Antibody Fv design against a bacterial DUF3892 domain-containing protein

The antibody covers a surface of this bacterial DUF3892 domain-containing protein that is built mainly from two segments: a polar loop running into a helix near the N-terminus, and a serine- and arginine-bearing turn between strands later in the chain. Nothing is measured in the lab: the structures, and the effect of each edit, are computed predictions.

Target sequence: MRATRIRMKNGCSNSYNALEISEIYIEGCDNPGYYEKGVLHDYVTNNPGSIQVNISPYPNLVPATSSRGEKYVRSEPNDTQHDNLLKLPRG

Starting Fv: VH: QVQLQQWGAGLLKPSETLSLTCAVYGGSLIGYYWSWIRQPPGKGLEWIGEIDHRGSTNYNPSLKSRVTMSVDTSKNQFSLKVSSVTAADTAVYFCARTNIENDAMDVWGKGTTVTVSS VL: QSVLTQPPSASGTPGQRVSISCSGSSSNSGIKVVWWYQQLPGTAPKLLIFDNDKRPSGVPDRFSGSKSGTSASLAISGLRSEDEADYYCAAWDFSLKAIVFGTGTKVTVL

Numbering runs sequentially along each chain. At the start, heavy-chain I30, H53, R54 and I100 lie along the target's loop and helix. Target R68, on the turn, forms salt bridges with heavy-chain E50 and D103 and rests against heavy-chain Y33 and light-chain W92 and F94, while CDR-H3 hydrogen bonds to target S67. Each trial is made on, and compared with, the best design so far, called the template.

Trial 1 makes heavy-chain G31→F and N102→D, and comes out far behind in the prediction. In the template, G31 of CDR-H1 grazes target S15, N17 and E20, and the N102 backbone in CDR-H3 bonds to target S67. The variant cannot be placed reliably, so its contacts are unknown. A phenyl ring may not fit where glycine sits, though the new charge could also matter.

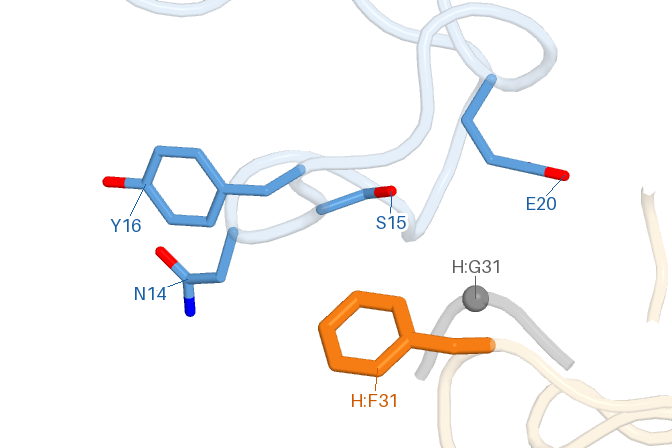
Heavy-chain G31→F, with the old residue in gray, the new one in orange, and target N14, S15, Y16 and E20 in blue. These views use one predicted model apiece and draw its polar contacts as dashes; only those that persist from model to model count as bonds in the text.

Trial 2, heavy-chain I100→L and E101→K in CDR-H3, is predicted to weaken binding greatly. I100 lies against target N17, L19 and E20, while E101 contacts target N17 and hydrogen bonds to target Y72 and the S67 backbone. No dependable complex emerges after the edits. The charge reversal is the more drastic change and the likelier cause.

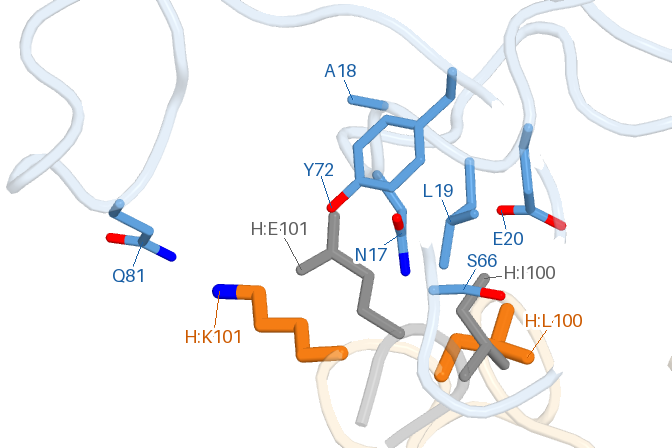
Heavy-chain I100→L and E101→K, with target N17, L19, E20 and Y72.

In trial 3, heavy-chain I30→V and light-chain F94→W leave the Fv less likely to bind, by the model. The shorter valine keeps target S15 but loses N14, and the CDR-L3 tryptophan meets target R68 as phenylalanine does. Heavy-chain G31 gains a backbone hydrogen bond to target E20, while heavy-chain R54 loses target G11. Thinner packing along the target loop may explain the decline.

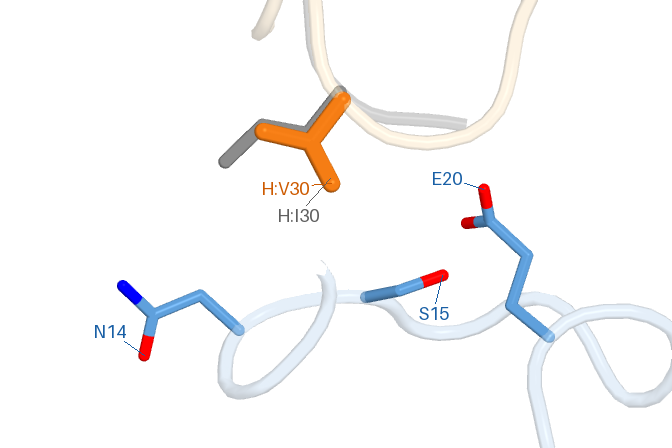
Heavy-chain I30→V, with target N14, S15 and E20.

Trial 4 pairs heavy-chain E101→Y with N102→R and is predicted to destabilize the complex severely. Both original residues bond through their backbones to target S67, and the variant has no trustworthy placement. Bulky side chains here may stop CDR-H3 from approaching the turn closely enough.

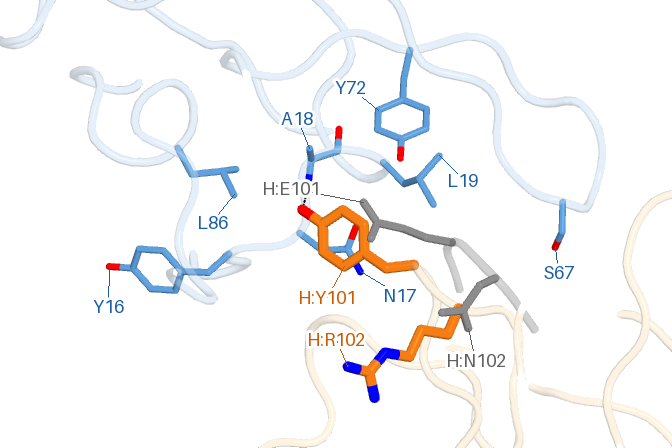
Heavy-chain E101→Y and N102→R, with target N17, L19, S67 and Y72.

Trial 5 combines heavy-chain R54→N and I100→L with light-chain I99→W, and the prediction puts it far behind. R54 in CDR-H2 bonds to the backbone of target N10 and lies over G11 and C12, while light-chain I99 only skims target R68. The new geometry is uncertain. Asparagine may lack the reach of arginine, or tryptophan may crowd the site around target R68.

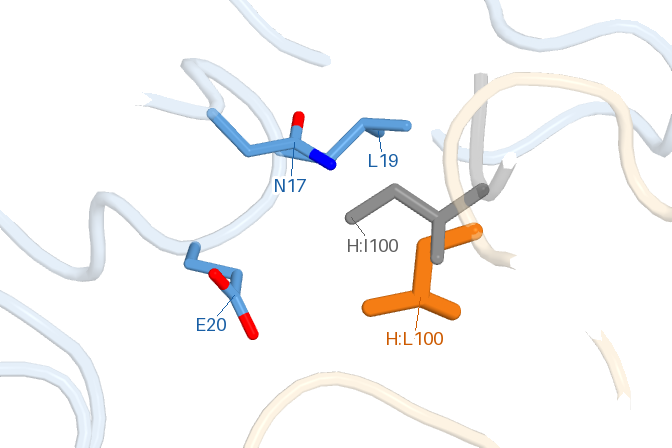
Heavy-chain I100→L, with target N17, L19 and E20.

Heavy-chain I30→N and N102→F, in trial 6, are predicted to weaken binding. Isoleucine's packing against target N14 and S15 shrinks to a glancing contact with N14. F102 keeps the backbone bond to target S67, but light-chain W35 loses its contact with that serine. Either loss of packing could be responsible.

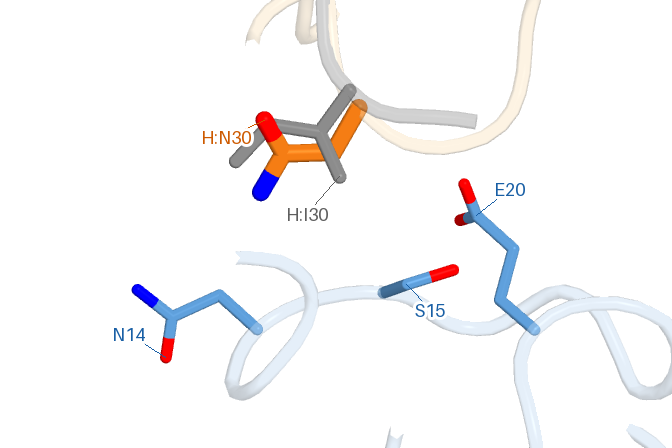
Heavy-chain I30→N, with target N14, S15 and E20.

With heavy-chain D103→S and light-chain W92→E, trial 7 is much less likely to bind, by the model. D103 supplies a salt bridge to target R68 and a hydrogen bond to target S67, and W92 offers the arginine an aromatic surface. The variant finds no convincing position, which suggests that an acid on the light chain cannot replace this arrangement.

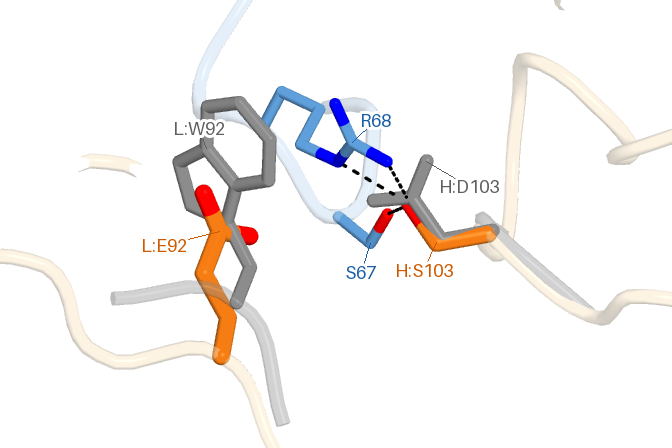
Heavy-chain D103→S and light-chain W92→E, with target S67 and R68.

Trial 8 makes heavy-chain I100→L and E101→Q, and comes out ahead in the prediction. Both edits enter the template. L100 retains target N17 and E20, while contact with target L19 passes to Q101. The glutamine gives up target Y72, hydrogen bonds to target N17, and adds backbone bonding to target S67. The heavy-chain G31 backbone also bonds to target N17. Trial 2 differs only in having lysine at 101, so glutamine is clearly preferred to lysine, perhaps because a neutral amide can both donate and accept hydrogen bonds.

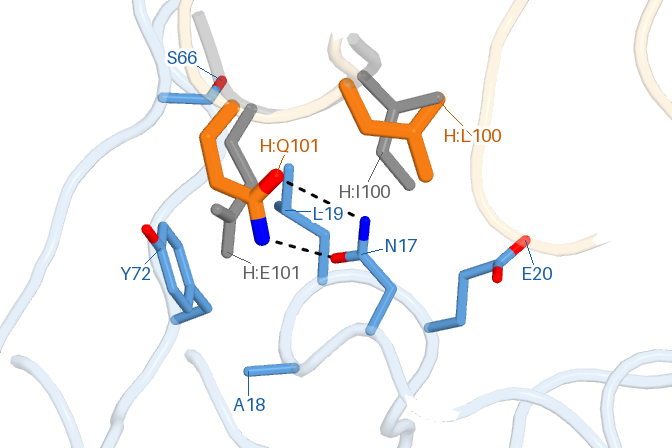
Heavy-chain I100→L and E101→Q, with target N17, L19, E20 and Y72.

Trial 9 introduces heavy-chain G31→N, E50→Y and N58→Y, which are predicted to destabilize the complex greatly. Tyrosine cannot reproduce the salt bridge from E50 to target R68, and N58 lies at the fringe of that same arginine. With no reliable structure, lost charge pairing and crowding are plausible causes, as is disturbance of the bond from G31 to target N17.

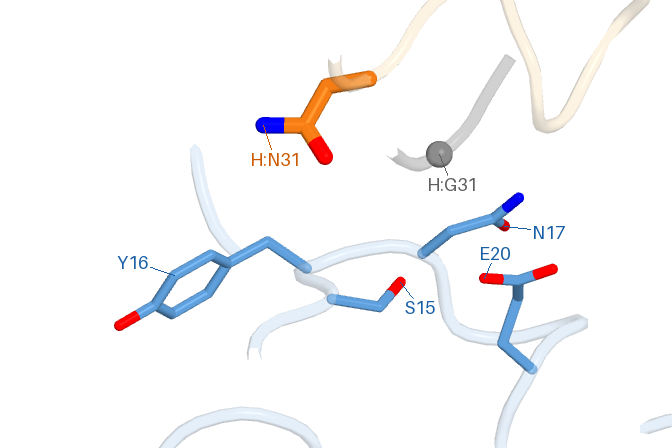
Heavy-chain G31→N, with target S15, Y16, N17 and E20.

Trial 10, heavy-chain I30→D and Q101→L, falls behind in the prediction. Aspartate only brushes target N14 and S15. Leucine keeps the backbone bonds to target S67 and lies against target N17, L19 and Y72, but cannot make glutamine's side-chain hydrogen bond to N17. The extra packing apparently does not repay the losses at the two positions.

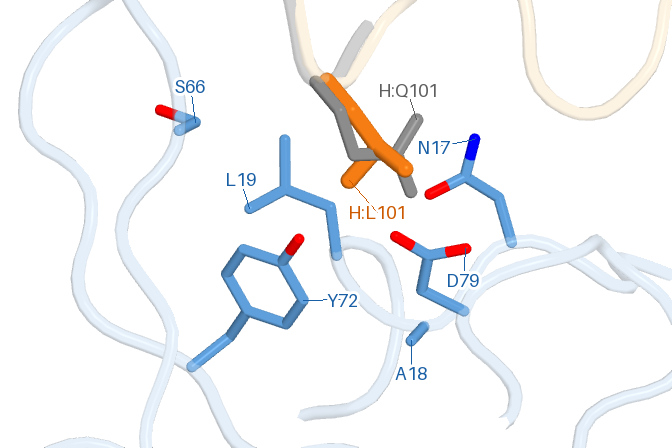
Heavy-chain Q101→L, with target N17, L19, S66 and Y72.

In trial 11, heavy-chain Y33→T, R54→S and D103→E are predicted to weaken binding sharply. The edits remove a ring from beside target R68, shorten the side chain that reaches target N10 to C12, and lengthen the acid that engages target S67 and R68. The resulting complex is too uncertain to show which matters most.

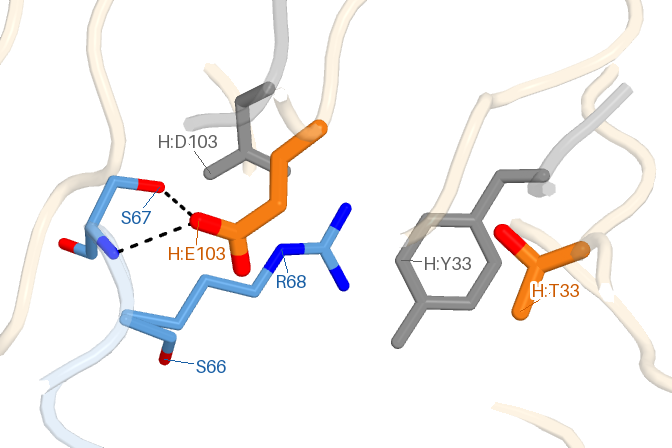
Heavy-chain Y33→T and D103→E, with target S66, S67 and R68.

Trial 12 places heavy-chain G31→H and Y33→Q in CDR-H1, making the Fv far less likely to bind, by the model. The template uses these positions for a backbone bond to target N17 and packing against target R68, and the variant has no clear docking position. As in earlier trials, added bulk at 31 or loss of the ring at 33 may be costly, but neither is tested alone.

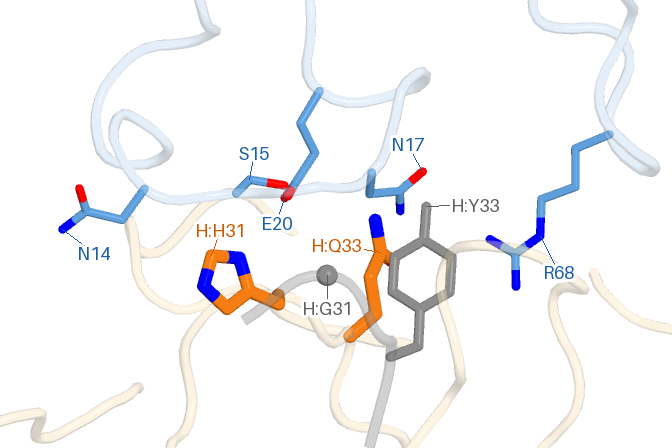
Heavy-chain G31→H and Y33→Q, with target S15, N17, E20 and R68.

Heavy-chain T98→Q and A104→S, in trial 13, are predicted to stabilize the complex, and both are carried forward. Neither original CDR-H3 residue has a lasting contact with the target. Afterwards Q98 just reaches target R68, S104 still has no steady partner there, and heavy-chain Q101 loses its packing against target L19. These contacts do not explain the gain.

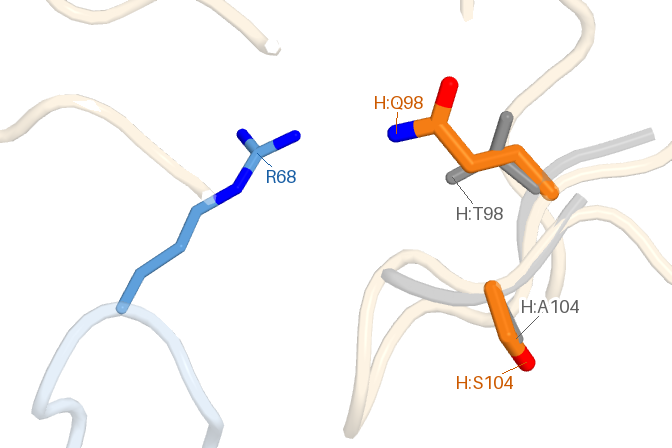
Heavy-chain T98→Q and A104→S, with target R68.

Trial 14 combines heavy-chain N99→I and N102→T with light-chain D51→G, and is predicted to strengthen binding. All three join the template. Heavy-chain 99 and light-chain 51, in CDR-L2, make no consistent target contact before or after, and T102 preserves the backbone bond to target S67. Nearby, heavy-chain Q101 regains target L19 and heavy-chain D103 adds a backbone bond to target S67. The benefit may be indirect, through the way CDR-H3 settles on the turn.

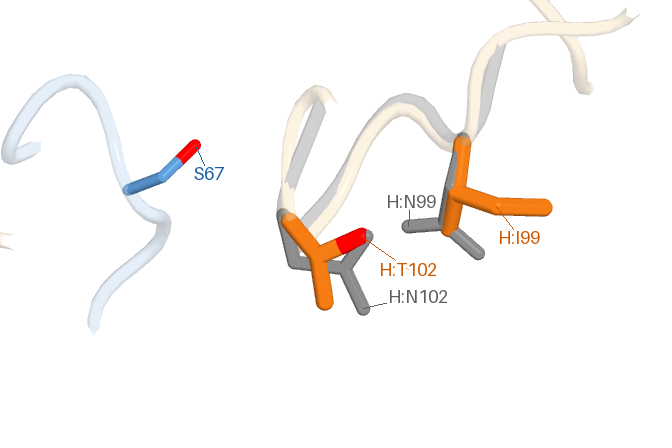
Heavy-chain N99→I and N102→T, with target S67.

Trial 15 makes heavy-chain E50→D and D103→R, and lands far behind in the prediction. Both template acids form salt bridges with target R68. The variant cannot be positioned with confidence, but one acid is now shorter and the other is replaced by a positive charge, which would be expected to repel the target arginine.

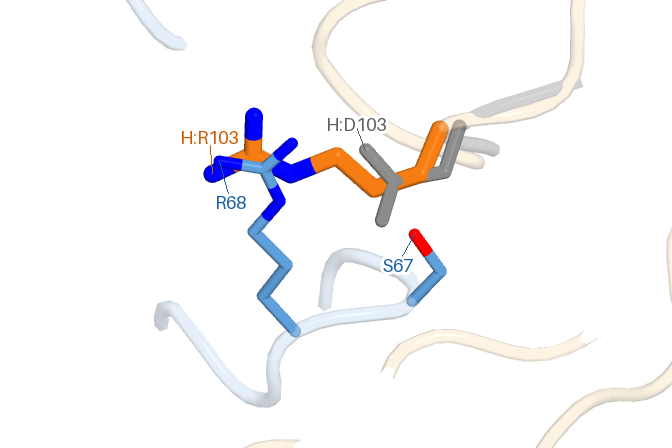
Heavy-chain D103→R, with target S67 and R68, the variant overlaid on the earlier design's pose.

In trial 16, heavy-chain I30→Y and L100→V are predicted to destabilize the complex strongly. Tyrosine keeps target N14 but loses S15. Leucine in this template spans target N17, L19 and E20, whereas valine holds only L19, and heavy-chain D103 loses its backbone bond to target S67. Valine seems too short for the helix surface, and the ring may fit the loop poorly.

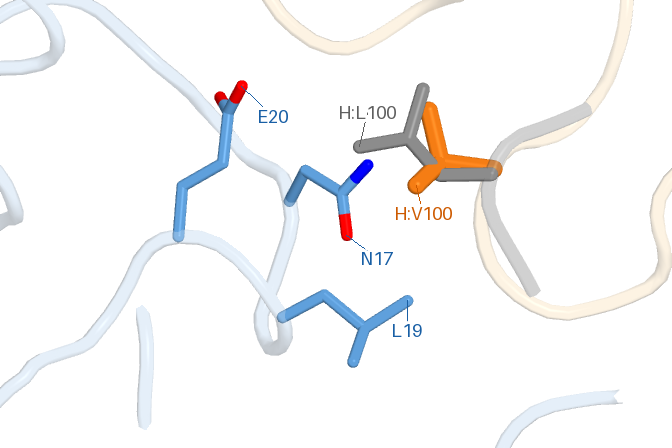
Heavy-chain L100→V, with target N17, L19 and E20.

The best design overall is the template from trial 14, which comes out far ahead of the start in the prediction. It carries heavy-chain T98→Q, N99→I, I100→L, E101→Q, N102→T and A104→S, plus light-chain D51→G, and its interface is modelled with confidence.

Final Fv: VH: QVQLQQWGAGLLKPSETLSLTCAVYGGSLIGYYWSWIRQPPGKGLEWIGEIDHRGSTNYNPSLKSRVTMSVDTSKNQFSLKVSSVTAADTAVYFCARQILQTDSMDVWGKGTTVTVSS VL: QSVLTQPPSASGTPGQRVSISCSGSSSNSGIKVVWWYQQLPGTAPKLLIFGNDKRPSGVPDRFSGSKSGTSASLAISGLRSEDEADYYCAAWDFSLKAIVFGTGTKVTVL

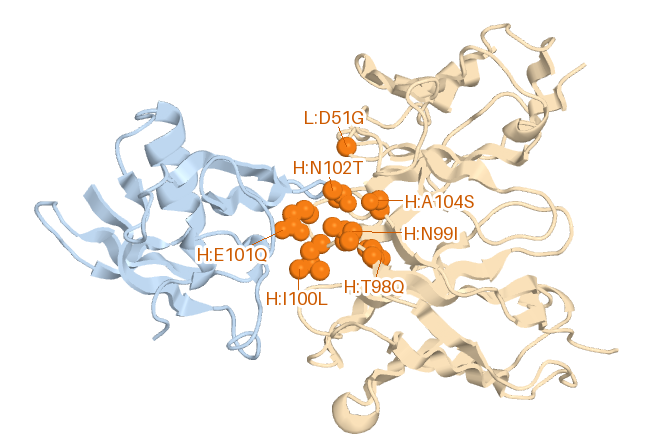
The whole final complex, with the target in pale blue, the binder in pale orange, and side chains that differ from the start as orange spheres.

The predictions favor a binder that surrounds target R68 with acids and aromatic rings: heavy-chain E50 and D103 to pair with its charge, and heavy-chain Y33 and light-chain W92 and F94 to pack against it. Target S67 is held largely by the backbone of heavy-chain 101 to 103, with a small threonine at 102 in the best design. Around target N17, L19 and E20, the favored pairing is leucine at heavy-chain 100 and a neutral, hydrogen-bonding glutamine at 101. Along the target loop, the predictions favor keeping heavy-chain I30 for aliphatic packing, G31 for its small size, and H53 and R54 for hydrogen bonds to the target backbone.

The predictions argue against altering the acids or removing the rings around target R68, adding bulk at heavy-chain 31, replacing I30, shortening heavy-chain 54 or 100, and placing lysine at heavy-chain 101. Apart from that lysine, these cautions are inferred from edits made in combination.